The starting design is a nanobody that sits against a flavin reductase-like domain-containing protein from Pseudomonadota, using all three CDRs and part of its framework. The structures are computed and the binding outcomes inferred from them, with nothing measured.

Target sequence: MEFDTRSLRDALGLFVTGVTVITARNEAGVPFGVTANSFNSVSMDPPLILWSLSRASRNVSAFKKAEHFCVHILRENQQELSRRFAMSDIDKFEGMEFEPGAGGVPILPGSAARLECRTYAQHDGGDHVIFLGEVIRIAADHDARPLLFHGGRYAVLSDTINS

Starting nanobody: QVQLQESGGGSVQAGGSLRLSCVASGSVSRIRAYDWYRQAPGKQRELVAGILDGDVALYGDFVKGRFTISRDNAKNTVYLQMDSLKPEDTAVYYCAASENVLWYYGYRYWGHGTQVTVSS

Folding the sequences together gives this model.
Amino acid sequence: MEFDTRSLRDALGLFVTGVTVITARNEAGVPFGVTANSFNSVSMDPPLILWSLSRASRNVSAFKKAEHFCVHILRENQQELSRRFAMSDIDKFEGMEFEPGAGGVPILPGSAARLECRTYAQHDGGDHVIFLGEVIRIAADHDARPLLFHGGRYAVLSDTINS
Amino acid sequence: QVQLQESGGGSVQAGGSLRLSCVASGSVSRIRAYDWYRQAPGKQRELVAGILDGDVALYGDFVKGRFTISRDNAKNTVYLQMDSLKPEDTAVYYCAASENVLWYYGYRYWGHGTQVTVSS
Repeated sequence: MEFDTRSLRDALGLFVTGVTVITARNEAGVPFGVTANSFNSVSMDPPLILWSLSRASRNVSAFKKAEHFCVHILRENQQELSRRFAMSDIDKFEGMEFEPGAGGVPILPGSAARLECRTYAQHDGGDHVIFLGEVIRIAADHDARPLLFHGGRYAVLSDTINS
Repeated sequence: QVQLQESGGGSVQAGGSLRLSCVASGSVSRIRAYDWYRQAPGKQRELVAGILDGDVALYGDFVKGRFTISRDNAKNTVYLQMDSLKPEDTAVYYCAASENVLWYYGYRYWGHGTQVTVSS
């Protein structure tokens, strides 16, 4: 049974995710970043996470060379930040406040959580590169409600399910 | 497929206003976002404004409250109200539509553009 790209994309879209913005600096010290919903946990010991980036991204070469990056798990009111870092045709850091994190990577304000990572490994994922990061510093707002992605749209949590 | 047709461009003196329209036709039920972009001669294309379902609007930093994006779902039309226009706003303005708010997961459609010229 064959399927087309649209059918695959539609099926993948049924899997709800959070939304992340991932930041780093290139070899010249210039900040860069990208929105991704491919984040997942990998290991507790060592503490590893993964995410993947399309090889068509202007940022893929710089991420492959980066020794550090920061994963920002977005809060439900950060749709603008998500859209900004998803675009390829703008200066994503123009007018933006940020502080240096581990390895000097940009730390953006307002996230629900952030995971500062040292690059651990990279793997071929077809038309994507899979990045693993070892988490070396964390911050979290335990009261935060996350930004969700489902069906090509942003969403927010409604209620929790009690058991 | 989705087709986008812009209108409303033209010439105006600095400080003036223009209202751009973008009419979408075709498979519009799959569209999750509409955006306005602009490109001046010799410059890279830049985001002006975007709008999601439910009136959530996003603006490029240079807009600084001067432009307003809106939509009329009954007419499949997106508007860009541009006030306090400056010569720097001179550009071709393009309407874009996306099936996914995280663009690399979905198809994206572009209009042909409409010229805006702001004279000093």

Numbering runs sequentially along each chain, without an antibody scheme. At the centre, Val101 and Leu102 of the binder's CDR3 rest against the target's Phe149 and Tyr154, and Val101 hydrogen-bonds backbone to backbone with the target's Gly152. Around them, the binder's Asp35, Asp53, Asp61 and Glu99 form salt bridges with the target's Arg83, Arg153, Arg84 and Arg6, respectively, while its Arg30 and Arg45 pair with the target's Asp10 and Asp89. Each variant is made from the best design so far, the template, and compared with it.

Introducing Arg30→Leu and Asn100→Lys into the binder sharply lowers its predicted affinity. In the template, Arg30 of CDR1 bridges to the target's Asp10, and Asn100 of CDR3 lies against the target's Phe149 and Gly152. The variant cannot be placed reliably. Leucine forfeits the salt bridge and lysine brings positive charge to an arginine-rich surface, so either could be responsible.

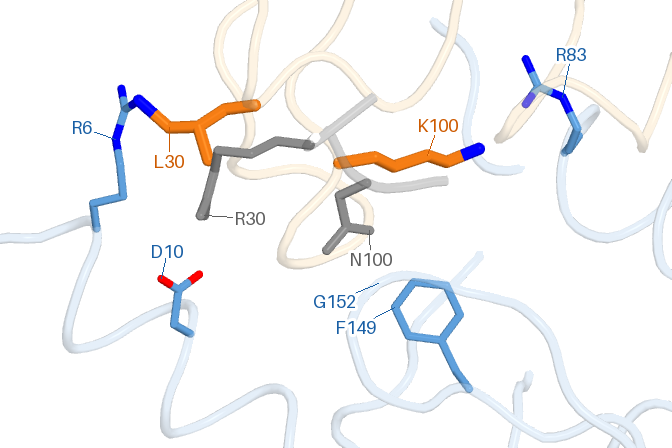
Asn100→Lys and Arg30→Leu with the target's Arg6, Asp10, Phe149 and Gly152, showing old side chains in gray, new ones in orange and target residues in blue. Only one of the repeated predictions is pictured each time, with dashes for its possible hydrogen bonds; the text goes by what most predictions agree on, which may be fewer bonds.

The predicted affinity of the Asp35→Arg, Val101→Arg variant comes out far behind the template's. No dependable pose emerges. One change puts a like charge where CDR1 pairs with the target's Arg83, and the other puts a long cation against the target's Phe149, Arg153 and Tyr154. Repulsion is plausible at both sites.

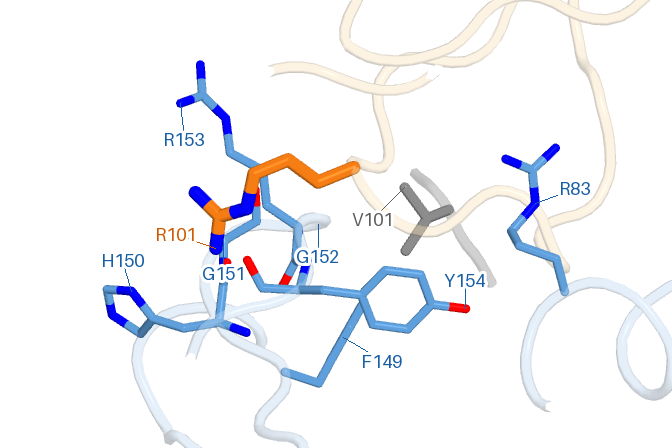
Val101→Arg, with the variant laid onto the earlier design's pose, among the target's Arg83, Phe149, Arg153 and Tyr154.

Modelled binding under Val101→Arg and Trp103→Tyr is severely impaired. Again the binding mode is uncertain. Trp103 of CDR3 ordinarily covers the target's Arg83, Ala86 and Met87, and tyrosine offers a smaller ring. Arg101, shared with the previous variant, is the natural suspect, though it is not tested alone.

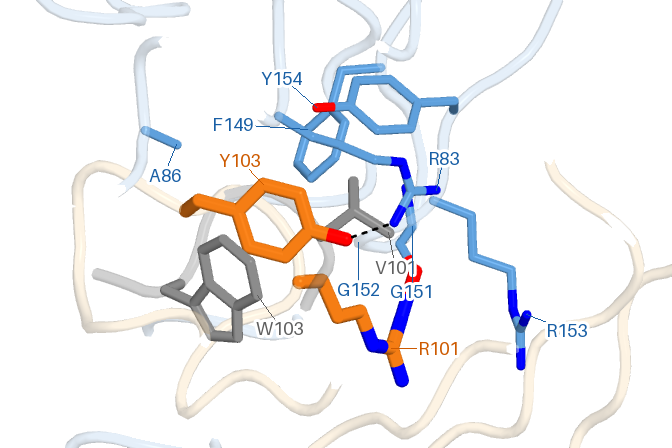
Val101→Arg and Trp103→Tyr near the target's Arg83, Ala86, Phe149 and Tyr154.

Introducing Leu52→Thr raises the predicted affinity. This CDR2 position touches the target's Arg83 and Tyr154 before and after, so the new contacts lie elsewhere: the binder's Arg32, Val56 and Leu58 gain the target's Gly152, Gln79 and Arg84, respectively. A shorter side chain may let the surrounding loops settle closer. Thr52 joins the template.

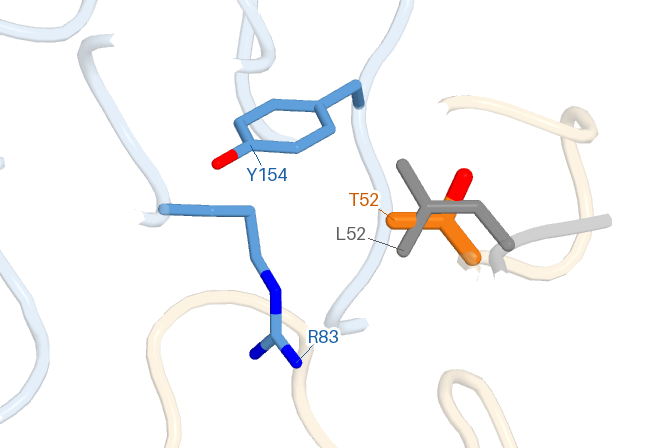
Leu52→Thr beside the target's Arg83 and Tyr154.

The computed affinity of the Leu102→Tyr variant falls far behind. Leucine fits against the target's Asn37, Phe149 and Tyr154. Tyrosine hydrogen-bonds to Asn37 and reaches the target's Thr35 and Ala86, but leaves Tyr154, while the binder's Trp103 loses the target's Met87. The larger ring seems to disturb the central fit more than its hydrogen bonds can repay.

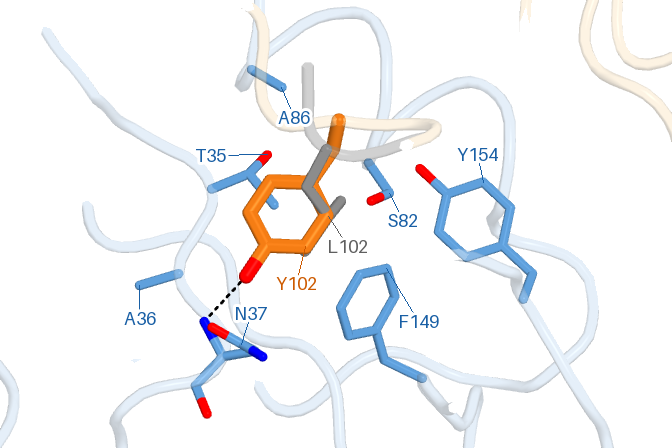
Leu102→Tyr among the target's Thr35, Asn37, Ala86, Phe149 and Tyr154.

Predicted binding under Tyr104→Trp is essentially preserved. Tyr104 of CDR3 has no persistent partner, whereas tryptophan reaches the target's Thr35 and Ala86. The binder's Tyr109 also gains a hydrogen bond to the target's Arg6, and its Leu58 loses the target's Glu80. The exchange brings no clear benefit, and the template stays.

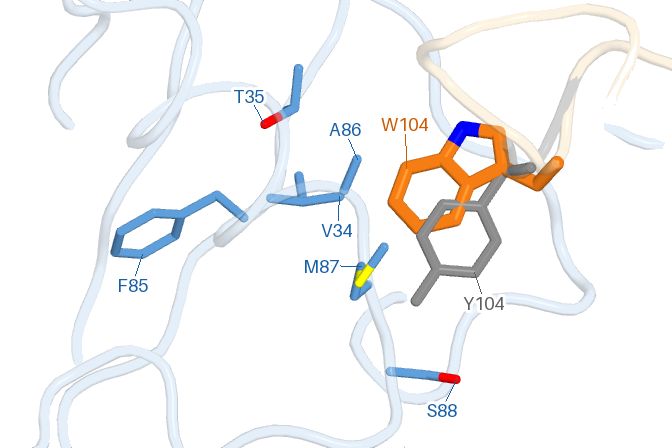
Tyr104→Trp near the target's Thr35 and Ala86.

Introducing Val101→Glu greatly lowers the predicted affinity. Glutamate keeps the backbone link to the target's Gly152 and adds a hydrogen bond to the backbone of its Tyr154. However, valine's contact with the target's Phe149 and its backbone hydrogen bond to the target's Arg83 both go, as does the bond from the binder's Arg32 to the target's Gly151. Taken with the arginine variants, this suggests a site suited to a compact nonpolar side chain over either charge.

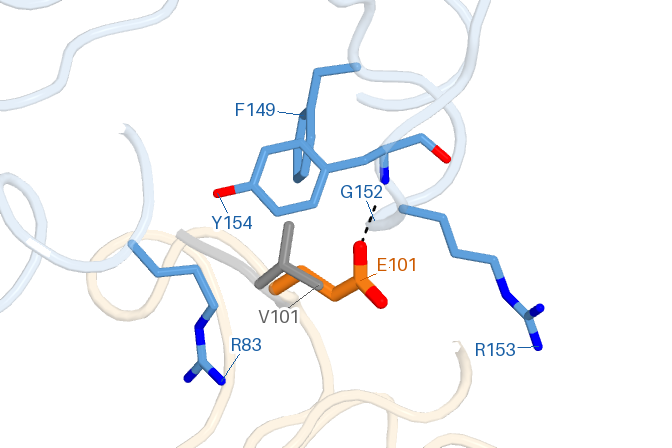
Val101→Glu with the target's Arg83, Phe149, Gly152, Arg153 and Tyr154.

The modelled affinity of the Tyr104→Ser variant comes out about even with the template's. Neither residue holds on to the target, so the ring appears dispensable here. The change is not kept.

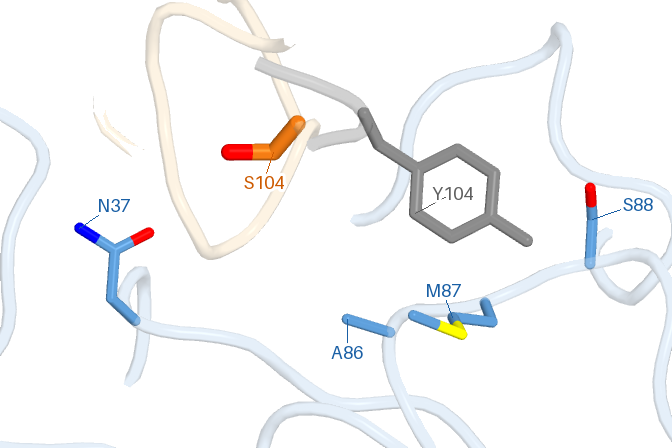
Tyr104→Ser with the target's Asn37, Ala86, Met87 and Ser88.

Predicted binding under Arg30→Ser and Tyr107→His is impaired. Serine gives up both the salt bridge to the target's Asp10 and the contact with its Arg6. In CDR3, Tyr107 also leans on that Arg6, while histidine shifts to the target's Arg9 and hydrogen-bonds there. The new bond apparently does not cover the losses, though the two changes cannot be weighed separately.

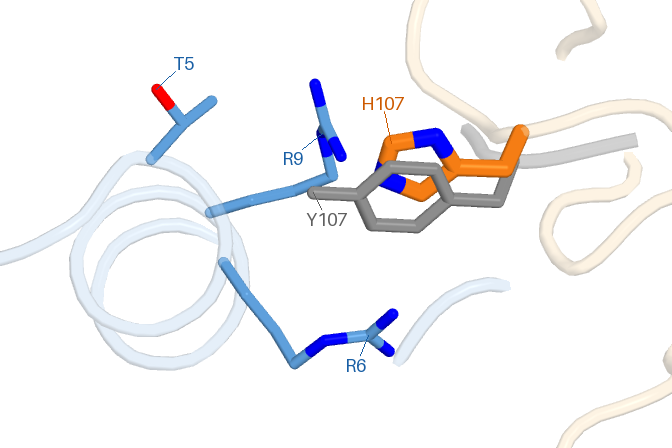
Tyr107→His beside the target's Thr5, Arg6 and Arg9.

Introducing Tyr104→Gln keeps the predicted affinity about where it is. Glutamine only brushes the target's Val34, Thr35 and Ala36, adding little to the unengaged tyrosine. The position looks tolerant of both size and polarity, and the template is unchanged.

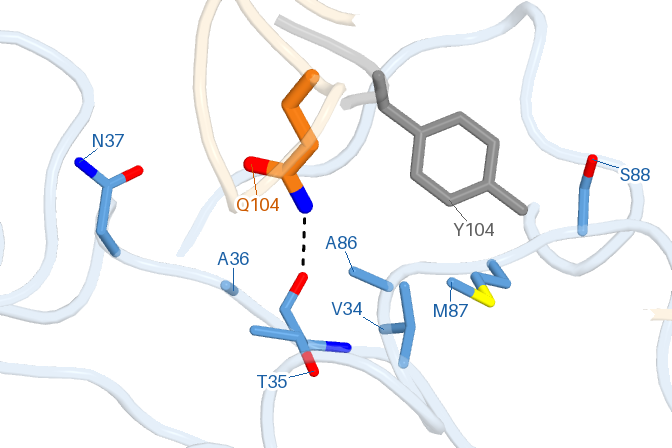
Tyr104→Gln near the target's Val34, Thr35 and Ala36.

The expected affinity of the Arg32→Gln, Leu102→Val variant comes out far behind. In CDR1, glutamine replaces a like-charge approach to the target's Arg153 with a hydrogen bond, but loses the bond to the backbone of the target's Gly151. Val102 picks up the target's Thr35 and drops its Tyr154. The binder's Asp61, Trp103 and Tyr105 also lose their links to the target's Arg84, Met87 and Arg9. The loss of Tyr154 recalls Tyr102 and hints that leucine's reach matters, although Gln32 may contribute.

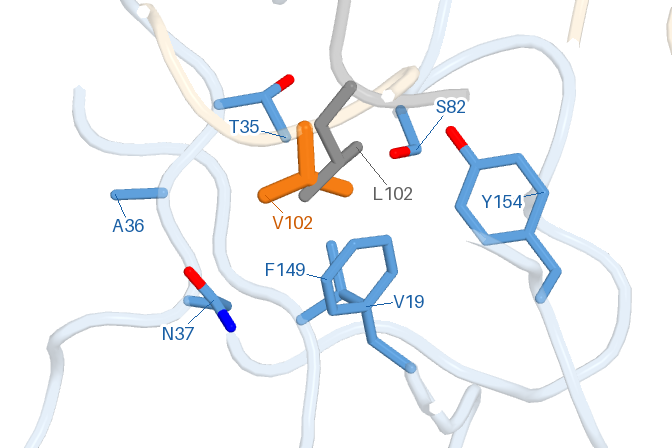
Leu102→Val among the target's Thr35, Asn37, Phe149 and Tyr154.

Computed binding under Asp53→Gly is impaired. The salt bridge from CDR2 to the target's Arg153 disappears, leaving a glancing contact with its Gln79. In CDR3, Val101 and Tyr105 lose backbone hydrogen bonds to the target's Arg83 and Arg9, and Trp103 loses the target's Met87. The aspartate probably helps seat the binder as a whole.

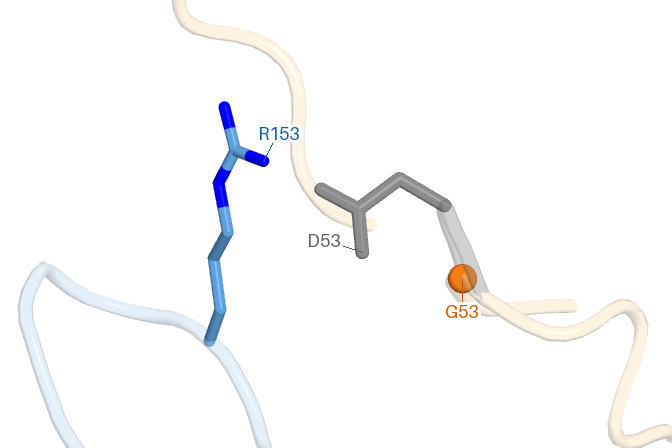
Asp53→Gly beside the target's Arg153.

Introducing Asp35→Val steeply lowers the predicted affinity. Valine cannot replace the salt bridge to the target's Arg83, and the model no longer settles on a trustworthy complex. Since this change comes alone, it is good evidence that the aspartate is an anchor.

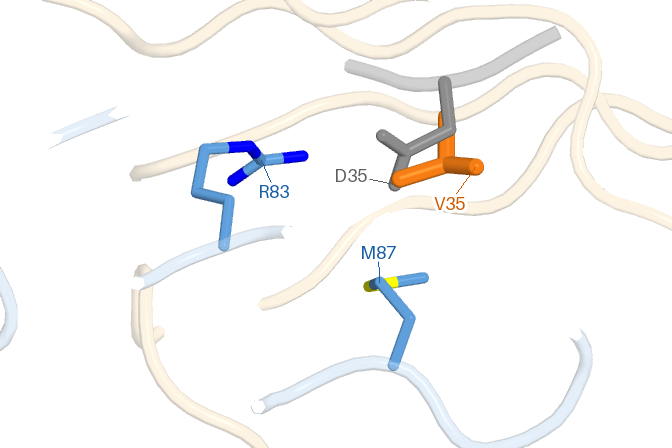
Asp35→Val beside the target's Arg83 and Met87.

The predicted affinity of the Asn100→Ser, Trp103→Pro variant comes out ahead. Serine only grazes the target's Phe149 and Gly152, where asparagine rested. Proline keeps the target's Met87 but gives up tryptophan's contact and hydrogen bond with its Ala86. The binder's framework Leu47 gains a backbone-to-backbone hydrogen bond with the target's Asp89, and Tyr104 now hydrogen-bonds to the target's Ser54, although Leu58 and Leu102 lose the target's Met87 and Asn37. Less bulk and a stiffer CDR3 may allow a better seating, but neither change can be credited alone. Both enter the template.

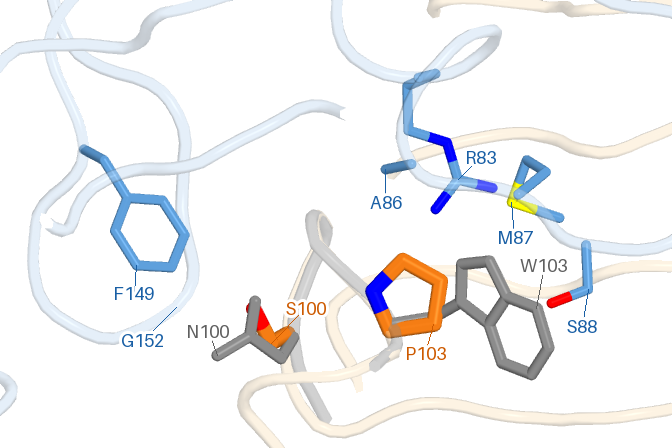
Trp103→Pro and Asn100→Ser with the target's Ala86, Met87, Phe149 and Gly152.

Modelled binding under Val56→Pro and Tyr105→Phe is badly impaired. Proline abandons valine's contacts with the target's Gln79 and Glu80, though the binder's Asp55 takes up Gln79. Phe105 keeps the target's Asn37 and adds its Phe149. Yet Leu102 loses the target's Tyr154, Pro103 slides from the target's Met87 to Ala86, and Tyr104 loses its hydrogen bond to the target's Ser54. Either a distorted CDR2 or a shifted CDR3 could be the cause.

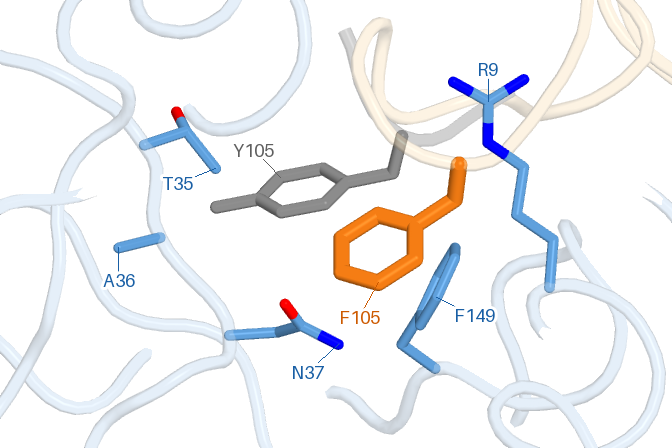
Tyr105→Phe near the target's Arg9, Asn37 and Phe149.

Introducing Asp35→Gln and Thr52→Ile drastically lowers the predicted affinity. Both template residues meet the target's Arg83, and the variant has no reliable placement. Glutamine is polar but uncharged, while isoleucine restores nonpolar bulk at position 52. Given the Val35 result, losing the charge may be enough to explain this.

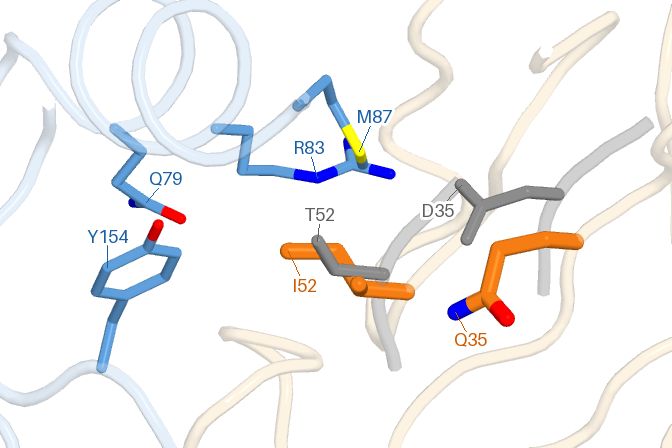
Thr52→Ile and Asp35→Gln around the target's Gln79, Arg83, Met87 and Tyr154.

The computed affinity of the Ala57→Thr, Tyr104→Ser, Tyr105→Gln variant comes out ahead. Position 57 in CDR2 just skims the target's Glu80 either way. Ser104 gives up the target's Ser54 and lightly meets its Arg9. Gln105 leaves the target's Asn37, lies against its Phe149 and makes a backbone hydrogen bond to its Arg9, while the binder's Leu102 regains Asn37. Removing two rings may help CDR3 settle. Ser104 alone made no difference in an earlier template, but the credit here cannot be divided, and all three changes are carried forward.

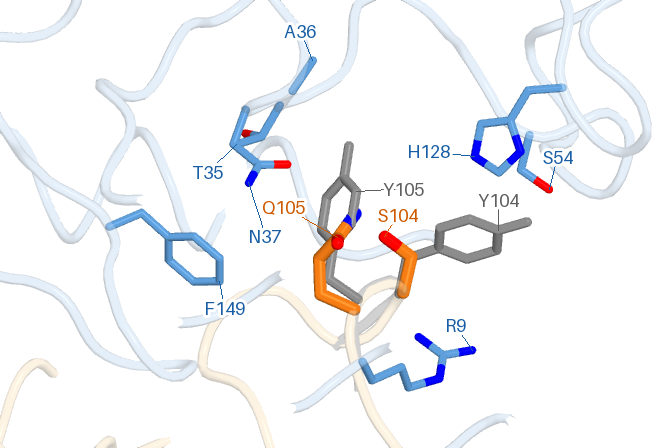
Tyr105→Gln and Tyr104→Ser with the target's Arg9, Asn37, Ser54 and Phe149.

Predicted binding under Thr57→Phe is more or less preserved. Phenylalanine stays at the fringe of the target's Glu80, as threonine does, and the binder's Val101 gains a contact with the target's Gly152. The side chain seems too peripheral to matter much, so Thr57 stays.

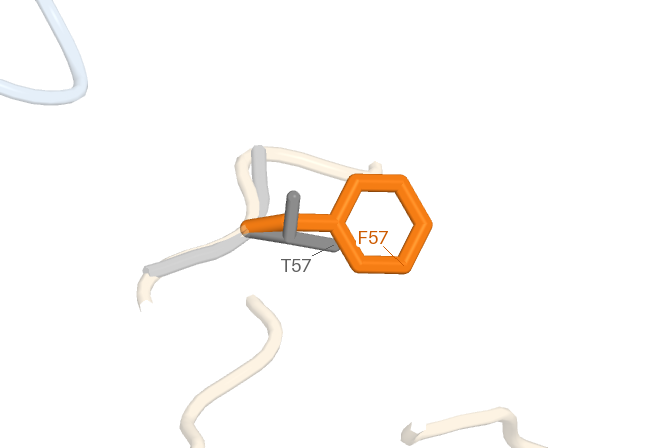
Thr57→Phe, with no target residue close enough to be drawn.

The best design overall carries Leu52→Thr, Ala57→Thr, Asn100→Ser, Trp103→Pro, Tyr104→Ser and Tyr105→Gln. It is predicted to bind far better than the start, with a confidently modelled interface.

Final nanobody: QVQLQESGGGSVQAGGSLRLSCVASGSVSRIRAYDWYRQAPGKQRELVAGITDGDVTLYGDFVKGRFTISRDNAKNTVYLQMDSLKPEDTAVYYCAASESVLPSQGYRYWGHGTQVTVSS

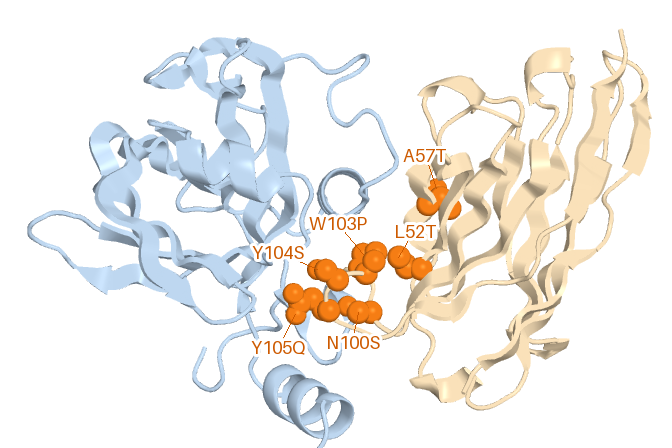
The whole final complex, with the target in pale blue, the binder in pale orange and side chains that differ from the start as orange spheres.

For this target, the predictions favor a closely fitted nonpolar centre surrounded by complementary charges. The binder's Val101 and Leu102 cover the target's Phe149 and Tyr154, with a backbone link from Val101 to the target's Gly152. The binder needs an acidic side chain at 35 for the target's Arg83 and benefits from one at 53 for its Arg153. Arg30 and Arg32 look worth keeping, though they are only changed alongside other residues. The salt bridges from the binder's Arg45, Asp61 and Glu99 persist but are untested.

Around that centre, the predictions favor less bulk: threonine at binder position 52, Ser100 with Pro103, and Gln105 together with Ser104 and Thr57. Positions 57 and 104 are tolerant when changed alone. They argue against removing the charge at 35 or 53, putting a charge at 101, or altering 102 or its surroundings so that it leaves the target's Tyr154, even in exchange for new hydrogen bonds.